Interviewer: The target is a SIMPL domain-containing protein from Bacillales, with this sequence: MYYQHPFVRHSSHTASQTRSKPNIVRVSGEGKIAVQPNQSIVTLGVSTEDQELQKAQDNNAQAIANIKIALNNIGILDQQIRTADFSIFPQYDFVDGKQVFRGYKVEHVLGITVENIENTGLVVDTAVDSGANLVRGITFEIESQSLYYQQALTLAVMDAYKKAETIAAALKVQLVGTPLSVTEGAFDFERPVPFQPAAFVKSEASTPIQPGTIDITSRVTAEFMYYS

The starting nanobody is: EVQLVESGGGLVQPGGSLTLSCAASGFTVSSYFMAWYRQAPGKKRELVAGILRSGLPVYMDSVKGRFTISRDNAKNSVYLQMNSLRAEDTAVYYCAAQLATAYGVLNYWGQGTLVTVSS

Computed backbone of the complex, before any changes:
Amino acid sequence: MYYQHPFVRHSSHTASQTRSKPNIVRVSGEGKIAVQPNQSIVTLGVSTEDQELQKAQDNNAQAIANIKIALNNIGILDQQIRTADFSIFPQYDFVDGKQVFRGYKVEHVLGITVENIENTGLVVDTAVDSGANLVRGITFEIESQSLYYQQALTLAVMDAYKKAETIAAALKVQLVGTPLSVTEGAFDFERPVPFQPAAFVKSEASTPIQPGTIDITSRVTAEFMYYS
Amino acid sequence: EVQLVESGGGLVQPGGSLTLSCAASGFTVSSYFMAWYRQAPGKKRELVAGILRSGLPVYMDSVKGRFTISRDNAKNSVYLQMNSLRAEDTAVYYCAAQLATAYGVLNYWGQGTLVTVSS
């Protein structure tokens, strides 16, 4: 092969811009899959108040221990329960326009991983029945996201190829099936809207919880050559 | 007026059995988390067994298989059947009614009944 782009073998992509440009189709592909969540994170806890901080803390610790025992009894392991927040605040009332010290509030919030998503309602009900009086929310997740992303990525690459074929057919040219480049874009997760806690705090009956699907989207940019 | 009255405590030999009773008035036991707690000398009060409003029982690990909590809605009462008693079960046992609300946790306690497990 003599000196077609005088400098490097057929693989040089740093060749001078003064040469004829190859015939290139640049396309973007998108792959999307909708996946059912396979776990949930329940965020709930205990708020206690007392004039004496130590009493508020002791009452709080007792309620948290009760919740953990109750959750263990329905199959939630200690390693599935973590502290999400622990806070102590002084509390004040307003009496005749003056700030009057009321006591201390202790808040201890747990994050609970629920691996069998069908038990999410049972977990909330069990915690509330055993002393939880803060329900912050429920989020739904996919434990093995990378497997689903690989599927979305495959669809994105196939979509880019199909677009390139469509363009080549419309131009009445031949597409080179092997791309010159494929660039993976940023990937994106669209999760269900978090369930709001107000219904759990006021309800004495089980609240049905219905997660939506999570959309996993992959985007690629691909460049293909074509010829007449 | 809310009242919880425990009964059935006493002295028992190791391996023996006792039934604790908790008679409630002023509220309906099925509307609360009904529970038995115990406090041994020098220890903090701990949950022993509870029964959720749904009727689902819960137990601490050390009493599973030995203790059974039950609720009789017609008598508005809660029971703790304690079998295979050990010296470590010696404590004052308290009946409690607990309800988490948007405004706080309601807690009602009985006066307690002493259980002594000794040779």
């Amino acid at each position: 092969m003599y000196y077609q782009h005088p400098f490097v073998r057929h693989s040089s992509h740093t060749a001078s811009q003064t040469r004829s440009k190859p015939n290139i189709v640049r396309v973007s592909g998108e792959g999307k899959i909708a996946v059912q969540p396979n776990q949930s994170i329940v965020t709930l806890g205990v708020s206690t108040e007392d004039q004496e901080l130590q009493k508020a803390q002791d009452n709080n610790a007792q309620a948290i221990a009760n919740i953990k025992i109750a959750l263990n009894n329905i199959g939630i392991l200690d390693q599935q329960i973590r502290t999400a927040d622990f806070s102590i605040f002084p509390q004040y009332d307003f009496v005749d326009g003056k700030q009057v010290f009321r006591g201390y509030k202790v808040e201890h919030v747990l994050g609970i991983t629920v691996e069998n998503i069908e038990n999410t309602g049972l977990v909330v009900d069990t915690a509330v029945d055993s002393g939880a009086n803060l329900v912050r929310g429920i989020t739904f997740e996919i434990e093995s996201q990378s497997l689903y992303y690989q599927q979305a990525l495959t669809l994105a690459v196939m979509d880019a190829y199909k677009k390139a074929e469509t363009i080549a057919a419309a131009l009445k040219v031949q597409l080179v099936g092997t791309p010159l480049s494929v660039t993976e874009g940023a990937f994106d997760f669209e999760r269900p809207v978090p369930f709001q806690p107000a219904a759990f705090v006021k309800s004495e009956a089980s609240t049905p919880i219905q997660p939506g699907t999570i959309d996993i989207t992959s985007r690629v940019t691909a460049e293909f050559m074509y010829y007449s | 007026e809310v009242q919880l009255v425990e009964s059935g405590g006493g002295l028992v030999q190791p391996g023996g059995s006792l039934t604790l009773s908790c008679a409630a008035s002023g509220f309906t036991v099925s509307s609360y988390f009904m529970a038995w707690y115990r406090q041994a000398p020098g220890k903090k009060r701990e949950l022993v067994a509870g029964i959720l409003r749904s009727g689902l029982p819960v137990y601490m690990d050390s009493v599973k298989g030995r203790f059974t909590i039950s609720r009789d809605n017609a008598k508005n009462s809660v029971y703790l059947q304690m079998n295979s008693l050990r010296a470590e079960d010696t404590a004052v046992y308290y009946c409690a009614a607990q309800l988490a609300t948007a405004y706080g946790v309601l807690n009602y306690w009985g006066q307690g009944t002493l259980v002594t497990v000794s040779s």

Designer: Every structure and outcome here reflects a computed picture of the interface, and none is a laboratory measurement.

Interviewer: The first trial is Ala102Met in the binder's CDR3, numbering sequentially along each chain. What happens?

Designer: Ala102 has no steady contact with the target. The replacement is predicted to destabilize the complex, and the variant has no reliable bound position. A longer side chain may be hard to accommodate, though the contacts don't show why. The starting design stays.

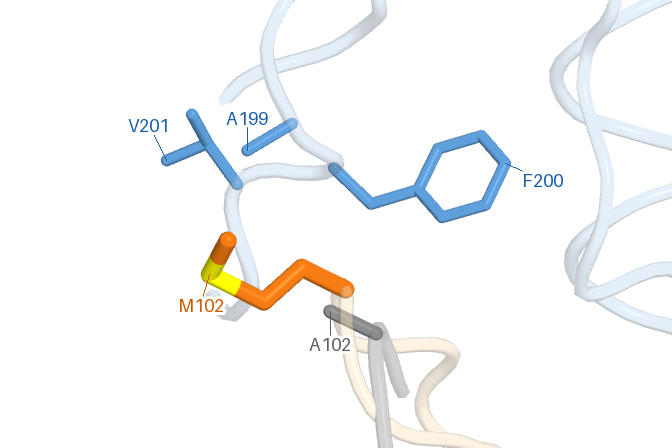
Ala102Met, with the old side chain in gray, the new one in orange, and target Ala199, Phe200 and Val201 in blue. Each close-up shows one of several predicted models, with close polar atoms joined by dashes; only those that persist from model to model count as bonds in the text.

Interviewer: What about Val58Met, in CDR2?

Designer: Val58 rests against Ala70 and Asn73 on a target helix. Methionine is computed to be favorable. It keeps both contacts and also reaches target Ile69, so it probably covers more of the helix's nonpolar face. This becomes the best design so far.

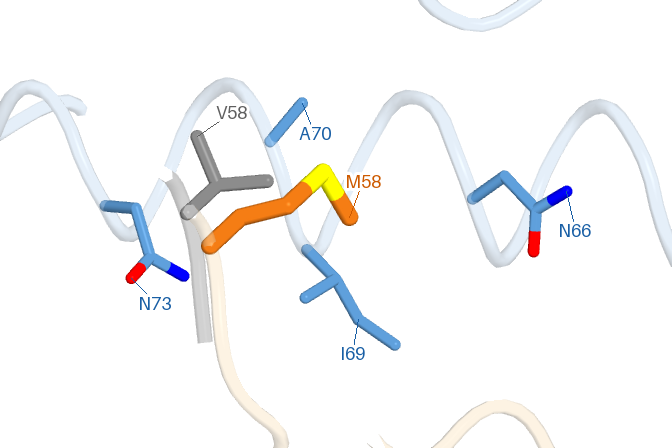
Val58Met with target Asn66, Ile69, Ala70 and Asn73.

Interviewer: How does Tyr59His/Ala102Val fare on that background?

Designer: Tyr59, in CDR2, hydrogen-bonds through its backbone to target Asn73, while Ala102 has no regular partner. The variant is a far poorer predicted binder and cannot be placed with confidence. Either replacement could be responsible, and neither is kept.

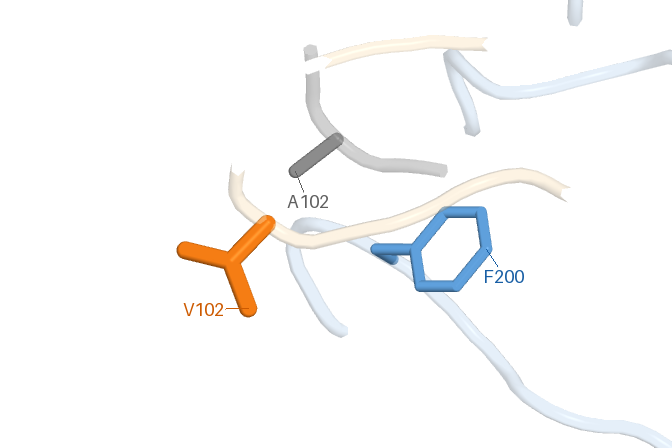
Ala102Val laid onto the earlier design's pose, with target Phe200.

Interviewer: And Ser54Lys, in CDR2?

Designer: Ser54 only grazes target Asp129. Lysine is predicted to destabilize the complex greatly, leaving no dependable arrangement. An opposite charge nearby does not guarantee a salt bridge, and the loop may depend on serine's particular size and polarity.

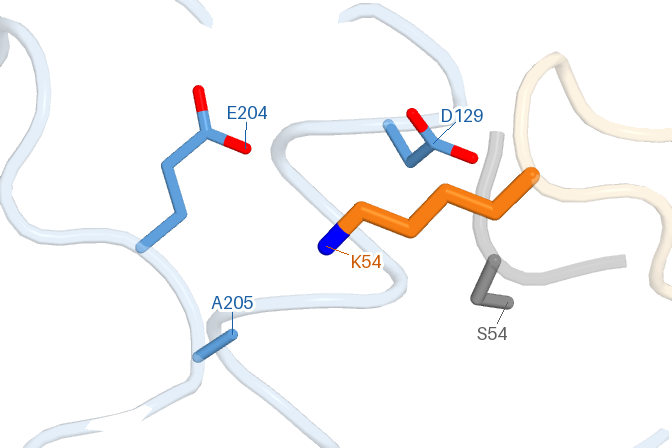
Ser54Lys with target Asp129, Glu204 and Ala205.

Interviewer: What does Met58Thr do?

Designer: Met58 lies across target Ile69, Ala70 and Asn73. Threonine is computed to be very unfavorable, and the docking becomes uncertain. It is shorter and carries a hydroxyl, which probably suits this largely nonpolar patch poorly.

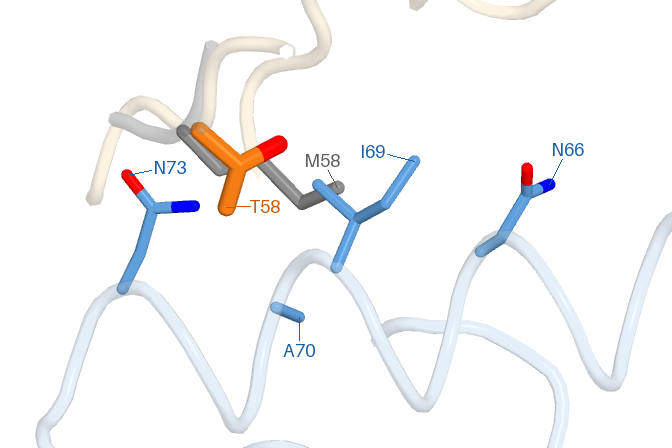
Met58Thr beside target Asn66, Ile69, Ala70 and Asn73.

Interviewer: How about Arg53Asn, also in CDR2?

Designer: Arg53 presses against target Asp129 and forms a salt bridge with it. Asparagine gives a much poorer predicted binder, with no trustworthy placement. A short, neutral amide cannot supply arginine's reach or charge, so the lost salt bridge is the likely cause.

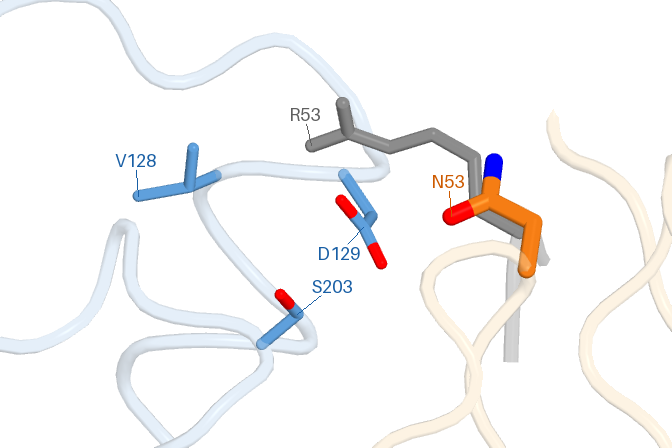
Arg53Asn with target Val128, Asp129 and Ser203.

Interviewer: What comes of Pro57His/Met58Ile?

Designer: Pro57 just brushes target Asn73, and Met58 covers target Ile69, Ala70 and Asn73. Together the replacements are predicted to stabilize the complex, and both enter the best design so far. Each new residue has the same contacts as its predecessor. Elsewhere, binder Phe33 in CDR1 picks up contacts with target Asn66 and Ser130, and binder Leu56 meets target Ile74. Removing proline's backbone constraint or adding a branched side chain may reseat the binder, but neither can take the credit alone.

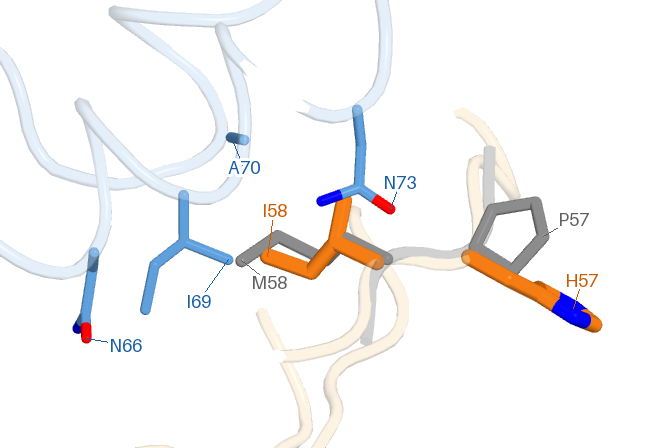
Pro57His/Met58Ile with target Asn66, Ile69, Ala70 and Asn73.

Interviewer: And Gln98His, in CDR3?

Designer: Gln98 hydrogen-bonds to target Asn66. Predicted binding is essentially unchanged with histidine, although it only skims Asn66. That suggests this particular hydrogen bond contributes little. Gln98 stays.

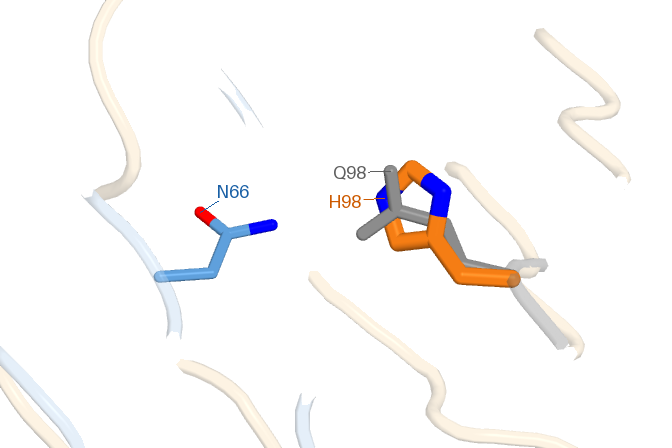
Gln98His beside target Asn66.

Interviewer: What happens with Tyr59Ile?

Designer: Tyr59 has that backbone hydrogen bond to target Asn73. Isoleucine is computed to be strongly unfavorable, with no convincing bound structure. It offers the same backbone groups, so the contact doesn't explain the result. The tyrosine side chain may support the nanobody's own structure, which would also fit the trial containing Tyr59His.

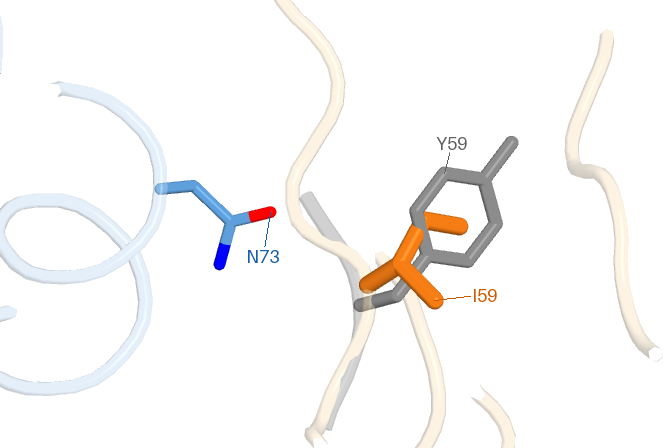
Tyr59Ile laid onto the earlier design's pose, with target Asn73.

Interviewer: How does Ile58Trp turn out?

Designer: Ile58 sits on target Ile69, Ala70 and Asn73. The prediction is a large destabilization, and the binder's position is unresolved. Hydrophobicity alone seems insufficient here, since the rigid double ring is probably too bulky to fit against the helix.

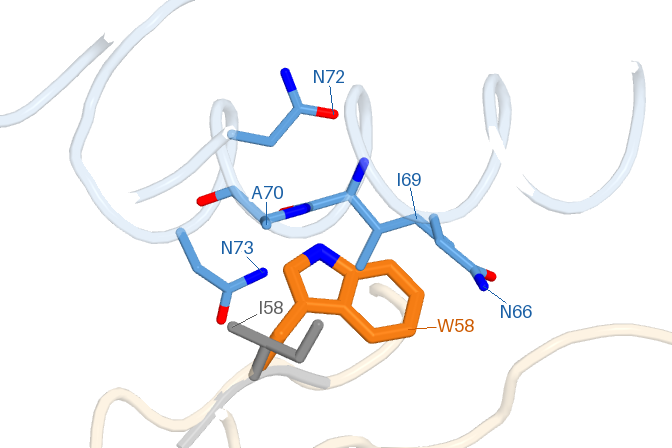
Ile58Trp overlaid on the earlier design's pose, with target Asn66, Ile69, Ala70, Asn72 and Asn73.

Interviewer: What about Leu52Val, in CDR2?

Designer: Leu52 nestles against Thr126, Asp129 and Ser130 on another target helix. Valine makes a far poorer predicted binder that lacks a well-defined fit. It is one carbon smaller and branches closer to the backbone, so it may fall short of that surface.

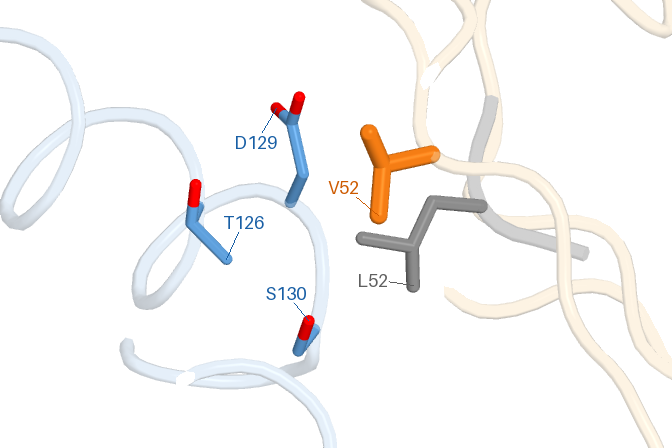
Leu52Val with target Thr126, Asp129 and Ser130.

Interviewer: And Ile58Lys?

Designer: The isoleucine again starts against target Ile69, Ala70 and Asn73. Lysine is computed to be highly unfavorable, and no reliable complex emerges. Burying its charge on a patch with no acidic partner is probably costly.

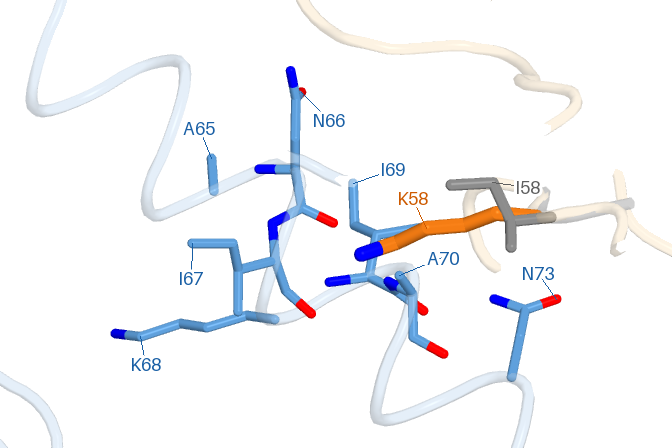
Ile58Lys laid onto the earlier design's pose, with target residues including Asn66, Ile69, Ala70 and Asn73.

Interviewer: What does Leu56Lys do, in the same loop?

Designer: Leu56 makes a hydrophobic contact with target Ile74. The replacement is predicted to destabilize the complex severely, leaving its geometry in doubt. Leucine can shield isoleucine from water, whereas lysine's charged tip needs to stay solvated, which likely spoils that pairing.

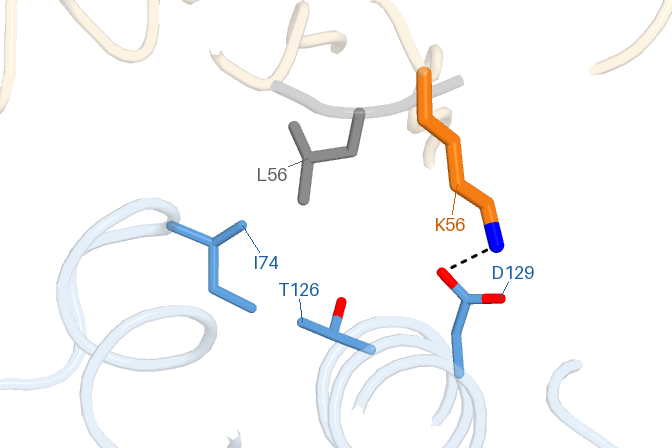
Leu56Lys with target Ile74, Thr126 and Asp129.

Interviewer: How does Ala100Leu fare, in CDR3?

Designer: Ala100 lies against Gly131 in a target loop. With leucine, the design is a much poorer predicted binder and has no settled orientation. Alanine facing glycine lets two backbones approach closely, and a larger side chain may push them apart.

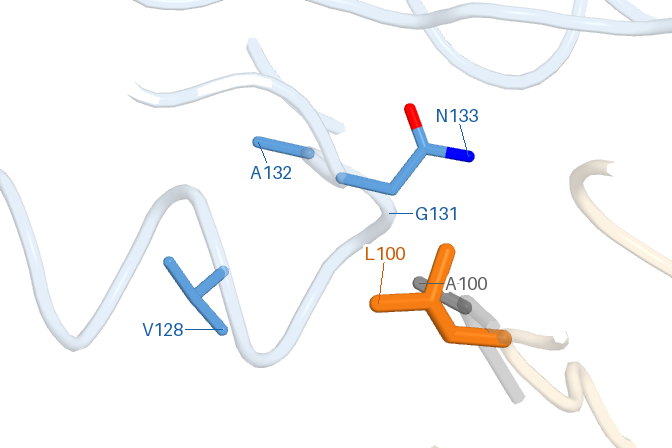
Ala100Leu with target Val128, Gly131, Ala132 and Asn133.

Interviewer: What about Ser54Gly?

Designer: Ser54 still has only a glancing contact with target Asp129. Glycine is computed to be very unfavorable, with no clear binding mode. So faint a contact doesn't explain that. Because lysine also fares badly, serine may help hold CDR2 in shape.

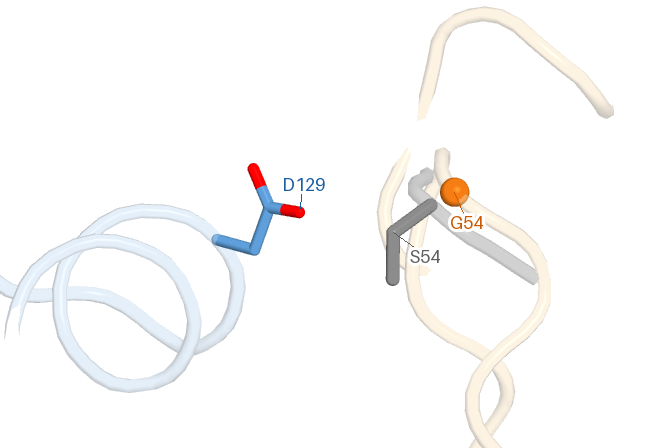
Ser54Gly overlaid on the earlier design's pose, with target Asp129.

Interviewer: And Gly104Asn, in CDR3?

Designer: Gly104 scarcely reaches target Ser47 and Asn133. Asparagine is predicted to stabilize the complex and is carried forward. It settles against Thr48 and Glu49 on a target strand and hydrogen-bonds to the Glu49 backbone. Binder Gln98 also gains a hydrogen bond to the backbone of target Ser130, while binder Ala100 loses its contact with target Gly131. The new amide probably anchors CDR3 by satisfying an exposed backbone group on the strand.

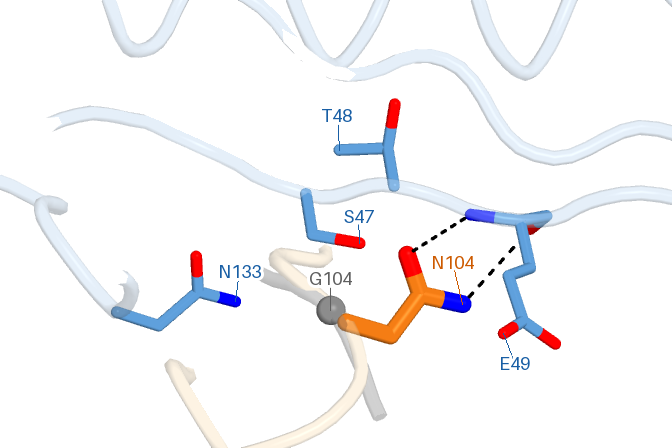
Gly104Asn with target Ser47, Thr48, Glu49 and Asn133.

Interviewer: Which design is best overall?

Designer: The one carrying Pro57His/Val58Ile/Gly104Asn relative to the start. It is a far better predicted binder than the starting nanobody, although confidence in its modelled interface is moderate. Its sequence is: EVQLVESGGGLVQPGGSLTLSCAASGFTVSSYFMAWYRQAPGKKRELVAGILRSGLHIYMDSVKGRFTISRDNAKNSVYLQMNSLRAEDTAVYYCAAQLATAYNVLNYWGQGTLVTVSS

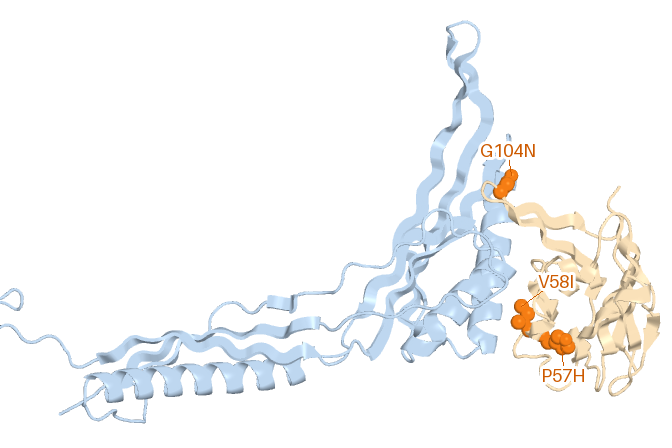
The whole final complex, with the target in pale blue, the binder in pale orange, and the side chains that differ from the start as orange spheres.

Interviewer: What does this target want from a binder?

Designer: The predictions favor medium-sized nonpolar side chains in CDR2 against the target's helices. Binder Leu52 covers target Thr126, Asp129 and Ser130, and binder Leu56 meets target Ile74. At binder position 58, methionine, or isoleucine together with His57, suits the surface around target Ala70 and Asn73. Beside these, they favor a long, positive side chain, binder Arg53, paired with target Asp129.

In CDR3, they favor alanine at 100 and 102, and an amide at 104 that can bond to the backbone of target Glu49. Position 98 accepts glutamine or histidine. Binder Phe33, Tyr37 and Leu47 add modelled contacts around target Gln62, Asn66 and Ile69, though no trial tests them.

The predictions argue against lysine at binder positions 56 and 58, threonine or tryptophan at 58, shortening Leu52, swapping Arg53 for a short neutral residue, and adding bulk at 100 or 102. They also favor keeping binder Ser54 and Tyr59, whose side chains appear to matter even though they make little contact with the target.